Designing a minibinder for a bacterial flavoprotein domain-containing protein

An arginine, with its long, positively charged side chain, stands out in the binding site on this bacterial flavoprotein domain-containing protein. The site is mostly helical and also offers threonines, leucines and a short loop. The binder has 63 residues and forms two helices joined by a loop.

Target sequence: MTGATMAKRVVVGVCGSIAAYKAAEVVSALRQRGWQVRVVMTEAATRFITPLTLETLSGNRVAVDMFDRSNWEIAHIALSEFADVLVIVGATADVIGKIASGICDDLLTCTVAACDRPVFLAPAMNERMWKNSIVQENVGKLTRLGYRFIGPDTGYLACGKEGVGRLADPSTIVERLEKVACRGRGRTGRRR

Starting binder: GSRRERREREFEELREWFRINAALLLKALKESPDFYTPEQAEEIFEEFLKEYEERVKEVEAQQ

Predicted structure:
């Protein structure tokens, strides 16, 4: 018996935006494909989608920031070690900025900071925010450092106008995560 | 808007939150039949309804 495993393990981060409800579709699709899924939510995300729904879909307790600092520290190490890949569904401008600046002031950003596996960000935000030059500089910095962005897409936004800033389709997100197992190391990869 | 219009918007937003999250949870329970007995599914949905009731109280309290 070799020690090799083909089981894929993903940490799904969920941020506070209207796009958070799409995280349910991502989690469901990953579970149906045999992934082991653990979810971490920002406190703001819980305003949009309940942890209960994501627990039901993932089959695991959902990690939400803030209730116990000793458990919090253990949780981000355990989540980072669990992940073969990490994806943030609905990455907001503030989460992108925190990651680009090395700020890890909540469970999600601490997990990202501790993760040495591929990290994908699927942004969702207002078009003006997406086009903001500081936001774009943060995206460029993270791309250069090996972080991978999925979308955002063009489509109708919450304001009713068409523009760039819409979360990529959940199927596109899942397809990008599936491709990680098919790629060699070293192109735009992270350490190791 | 007026106070009446603001209160109506807040409750409309809460009803939309309920529709979305109820649908998501029901779909999740239907897609996970091997993980939950019917009794557990009822308990999970009752927990969701309690969350909704608490949000209603928060809207009423903050007016």

All structures and outcomes here are model predictions, and experiments might show something different. Each step makes one or two swaps in the reference, the best design so far, and is judged against it.

1. What do N21D and L25E do in the binder's first helix? Result: Together they are predicted to destabilize the complex greatly. In the reference, binder Asn21 hydrogen-bonds to the backbone of target Phe48 and Thr50, while binder Leu25 rests against target Thr56. The variant has no reliable binding pose. Aspartate lacks asparagine's hydrogen-bond donor, and glutamate puts charge into a greasy contact, so either could be responsible. Both are dropped.

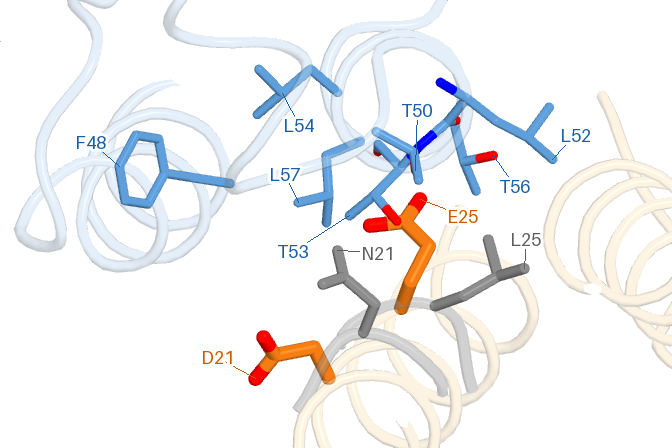
N21D and L25E laid onto the reference pose near target Phe48, Thr50 and Thr56, with old side chains gray, new ones orange and target residues blue. Dashes in these pictures mark polar contacts in a single prediction; only those that persist from model to model count as bonds in the text.

2. How does N21M fare alone? Result: Computed binding goes down sharply, and the reference stays. The model again cannot place the binder with confidence. Methionine is uncharged but has no amide to bond with the target backbone, which suggests that this position needs asparagine's polar chemistry.

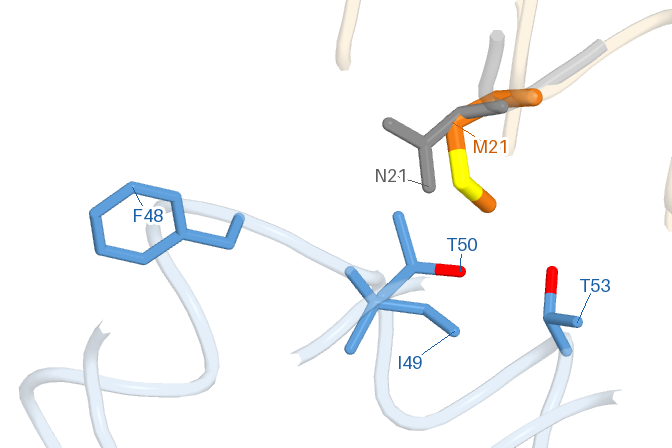
N21M laid onto the reference pose beside target Phe48, Ile49, Thr50 and Thr53.

3. What follows from F48L in the binder's second helix? Result: The swap is predicted to be deleterious and is discarded. Binder Phe48 lies against target Thr50, whereas the leucine variant has no dependable pose. The larger, flat ring may fill this space better or help support the binder's fold.

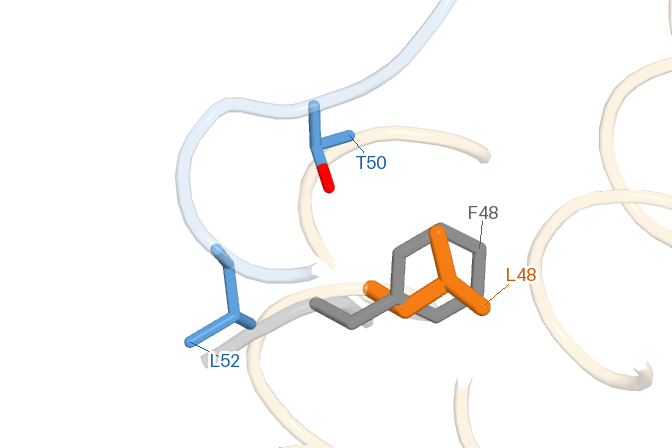
F48L with target Thr50 and Leu52.

4. What happens with L29A in the first helix and F35Y in the loop? Result: The pair is predicted to be neutral, so the reference is unchanged. Binder Leu29 packs against target Thr56, which alanine only grazes. Binder Phe35 leans on target Arg31, while tyrosine finds no lasting partner. Other loop residues may compensate: binder Ser32 bonds to the Thr56 backbone, Pro33 meets Arg31, and Asp34 forms a salt bridge with it.

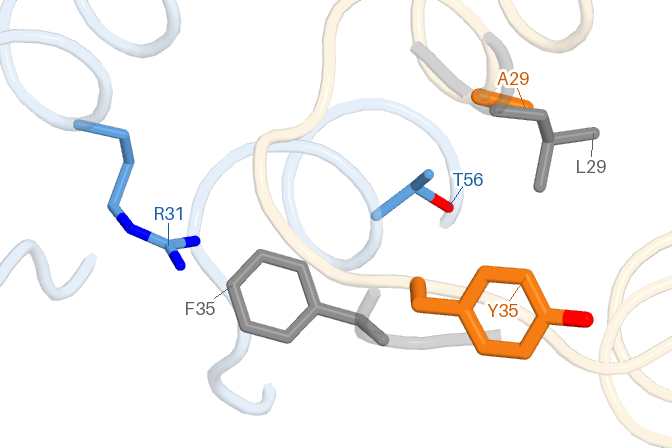
L29A and F35Y with target Arg31 and Thr56.

5. How do L24F in the first helix and Y36R in the loop compare? Result: The pair is favored by the calculation and becomes the reference. Binder Leu24 touches target Ile49, and the larger phenylalanine also reaches target Tyr21, which binder Ile20 lets go. Binder Arg36 keeps the tyrosine's hydrogen bond to the Thr56 backbone but not its packing. Binder Phe35 leaves Arg31, and Ser32, Pro33 and Asp34 gain the contacts seen in step 4. The added aromatic surface may help, but neither swap is tested alone.

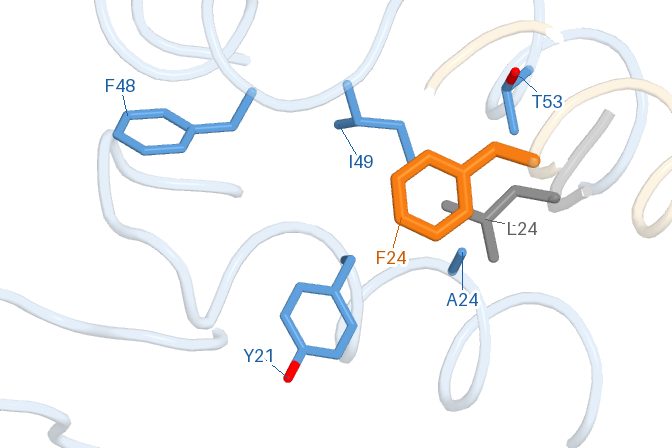
L24F with target Tyr21, Ala24, Phe48, Ile49 and Thr53.

6. What is the effect of L29V in the first helix? Result: The variant is inferior by the score and is set aside. Valine loses leucine's contact with target Thr56. Binder Phe24 also leaves target Tyr21 and Ile49, while Asn21 shifts toward Ile49 and Thr53. Shortness alone is a doubtful explanation, since alanine is tolerated within the pair in step 4. Valine's branching near the backbone may suit this helix poorly.

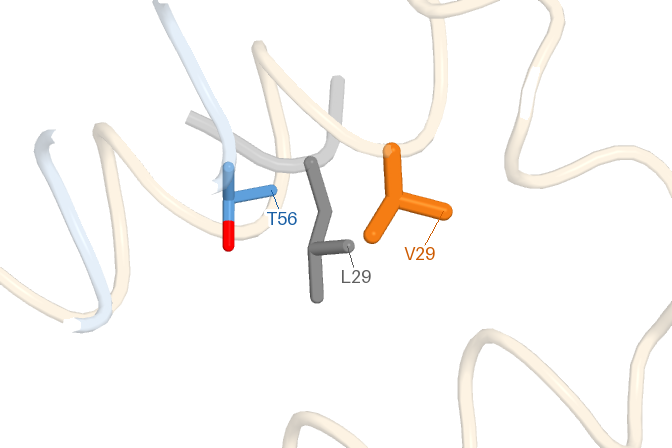
L29V with target Thr56.

7. What does D34Y do in the binder's loop? Result: It is predicted to destabilize the complex severely and is not kept. Binder Asp34 pairs with target Arg31 in the reference, and the tyrosine variant yields no trustworthy pose. A neutral ring cannot form that salt bridge, which probably helps position the loop.

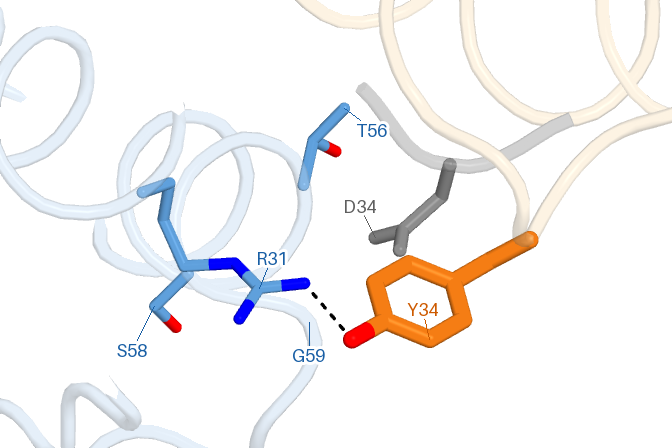
D34Y with target Arg31, Thr56, Ser58 and Gly59.

8. What about D34G in the loop with V56R in the second helix? Result: The pair is strongly disfavored by the calculation, and the reference stands. Glycine removes the salt bridge to target Arg31 and may loosen the loop. Binder Val56 has no regular target partner to lose. The pose becomes uncertain, and the effects of the two swaps cannot be separated.

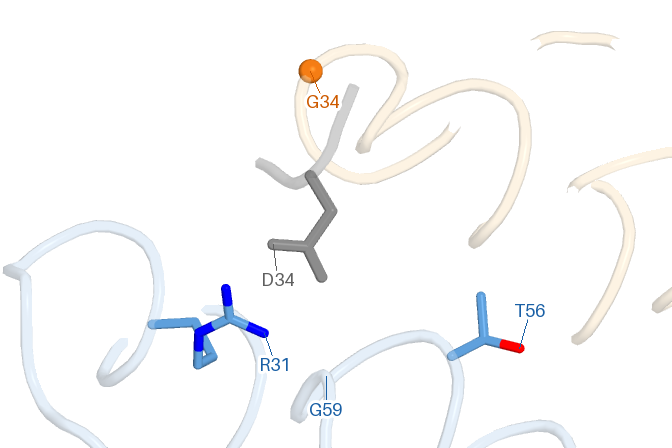
D34G laid onto the reference pose near target Arg31, Thr56 and Gly59.

9. How do E31H and S32N behave where the first helix meets the loop? Result: Computed binding falls steeply, so neither is retained. In the reference, binder Glu31 hydrogen-bonds to target Ser28, and binder Ser32 to the Thr56 backbone. Both replacements can form hydrogen bonds, but their shapes differ and histidine removes a negative charge near target Arg31. Without a credible pose, the cause remains open.

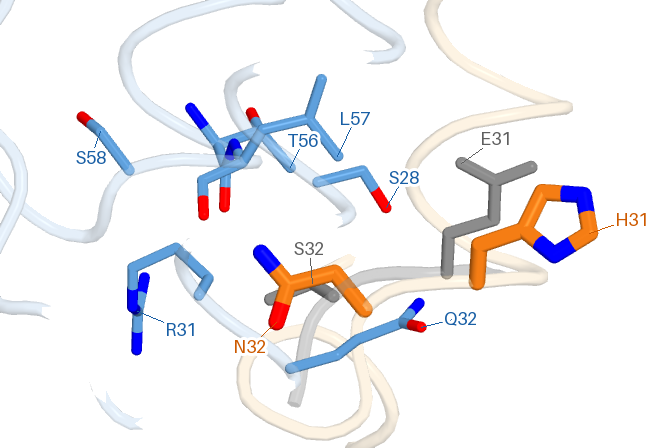
S32N and E31H laid onto the reference pose near target Ser28, Arg31, Gln32 and Thr56.

10. What comes of E31Q and D34S in the same region? Result: They are predicted to be highly deleterious and are dropped. Binder Glu31 and Asp34 engage target Ser28 and Arg31 in the reference, but the variant has no clear placement. Both replacements remain polar while losing their charge, hinting that polarity alone is insufficient beside this arginine.

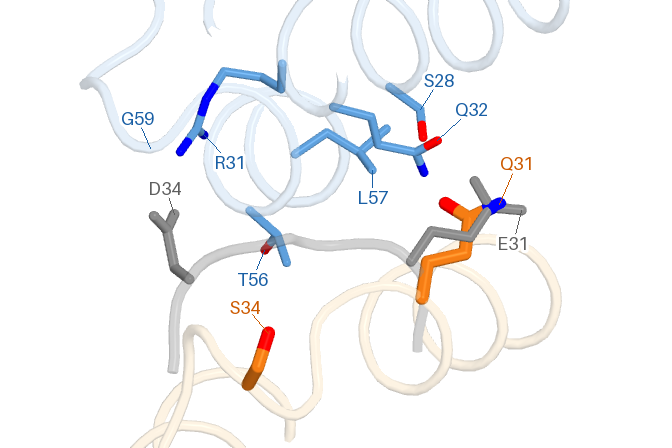
E31Q and D34S laid onto the reference pose near target Ser28, Arg31 and Gln32.

11. What happens when F24I accompanies D34Y? Result: The design is inferior to the reference by the score and goes no further. Binder Ile24 keeps the contact with target Tyr21 but trades Ile49 for Thr53. Binder Tyr34 hydrogen-bonds to target Arg31 and lies against it and Gly59, while binder Glu31 loses its bond to Ser28. These contacts apparently do not repay the lost salt bridge, though F24I may contribute. They do not explain why the setback is smaller than with D34Y alone.

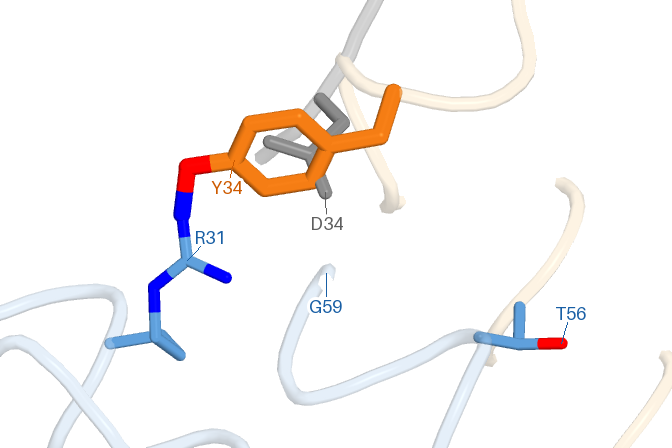
D34Y with target Arg31, Thr56 and Gly59.

12. How does L29F fare in the first helix? Result: It is predicted to be neutral, and leucine stays. Phenylalanine rests on target Thr56 just as leucine does. Binder Asn21 gains a hydrogen bond to target Thr53, while binder Glu31 and Ser32 lose theirs. The position seems to have room for a ring without rewarding it.

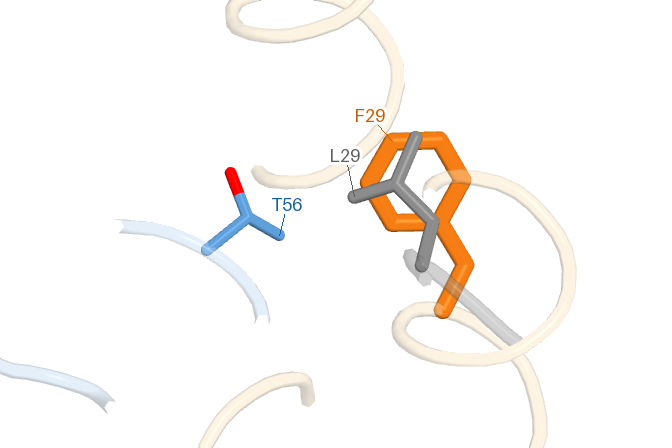
L29F with target Thr56.

13. What does F35E do in the loop? Result: It is predicted to stabilize the complex and enters the reference. Binder Phe35 has no persistent target contact by this stage, whereas glutamate forms a salt bridge with target Arg31. Charge pairing is the likely benefit. The first helix also adjusts, with binder Asn21 bonding to target Thr53 and Phe24 leaving Tyr21 and Ile49.

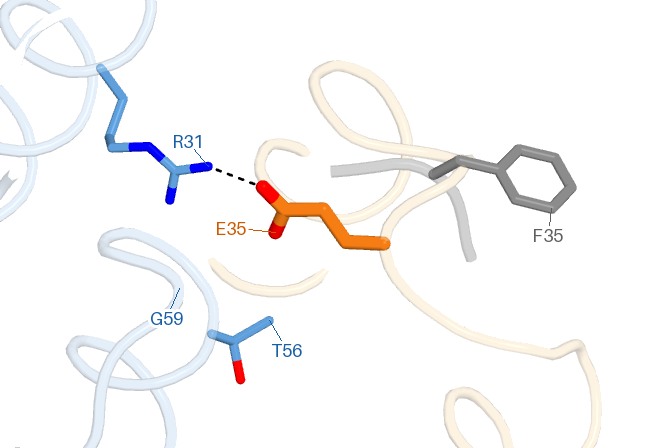
F35E with target Arg31, Thr56 and Gly59.

14. What is the effect of W17F in the first helix? Result: Computed binding goes down, so tryptophan remains. Binder Trp17 sits against target Thr50, and phenylalanine touches Arg47 and Phe48 as well. However, binder Asn21 loses its hydrogen bond to Thr53. The smaller ring may seat the helix differently, and touching more residues need not mean a better fit.

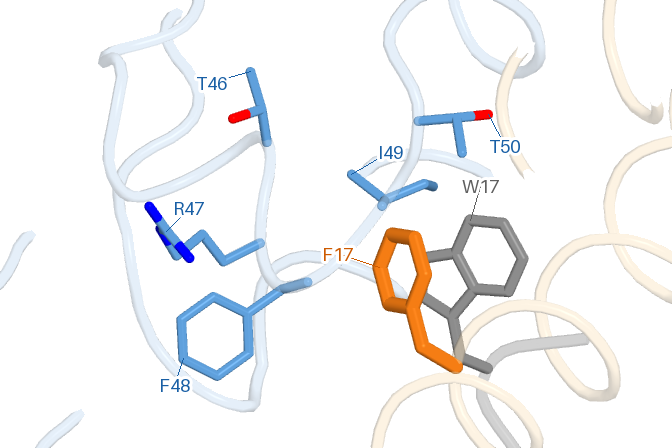
W17F with target Arg47, Phe48 and Thr50.

15. How do L25I in the first helix and S32F in the loop compare? Result: Together they are predicted to be beneficial and are carried forward. Binder Leu25 contacts target Leu52, Thr53 and Thr56, while isoleucine keeps only Thr53. Binder Ser32 merely brushes target Arg31, but phenylalanine packs against it, and binder Leu29 and Arg36 regain packing on Thr56. An aromatic ring suits arginine's flat, charged group, although the gain cannot be assigned to either swap alone.

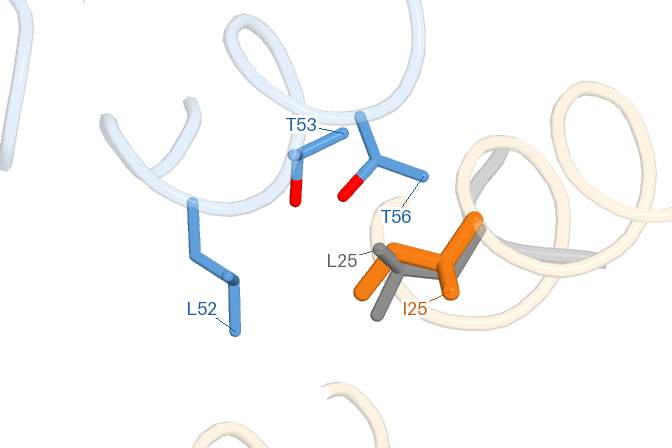
L25I with target Leu52, Thr53 and Thr56.

The best design overall comes from step 15 and carries L24F, L25I, S32F, F35E and Y36R. It is far superior to the start by the score, and its interface is modelled with confidence.

Final binder: GSRRERREREFEELREWFRINAAFILKALKEFPDERTPEQAEEIFEEFLKEYEERVKEVEAQQ

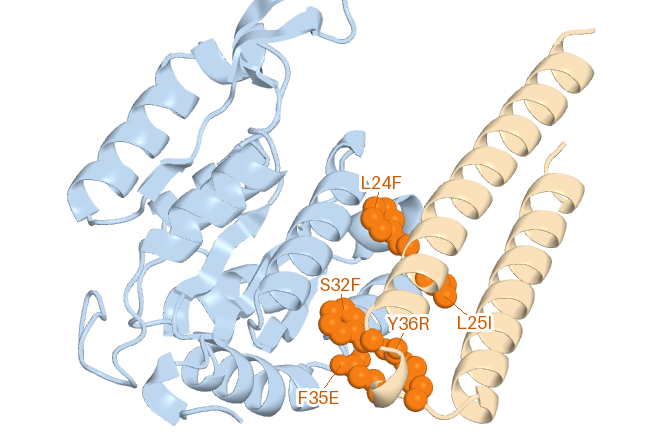
The whole final complex, with the target pale blue, the binder pale orange and side chains that differ from the start as orange spheres.

What does this target want from a binder? Near target Thr50 and Thr53, the predictions favor tryptophan at binder position 17 and asparagine at 21, whose amide bonds to the Thr50 backbone and to Thr53. They favor nonpolar side chains along the rest of that helix face, with binder Phe24, Ile25, Ala28 and Leu29 covering target Thr53, Thr56 and Leu57. In the second helix, binder Ile44 and Glu47 lie against target Leu52, and Arg55 bonds to the Thr46 backbone.

Around target Arg31, the predictions favor acidic side chains, most clearly binder Glu35. Binder Phe32 packs on that arginine and Arg36 bonds to the Thr56 backbone, though each arrives with another swap. Binder Glu31 and Asp34 are worth keeping, since every variant replacing either is disfavored, even though Asp34 makes no steady contact in the final model. The calculations also argue against replacing Asn21, shrinking binder Trp17 or Phe48, and placing valine at position 29.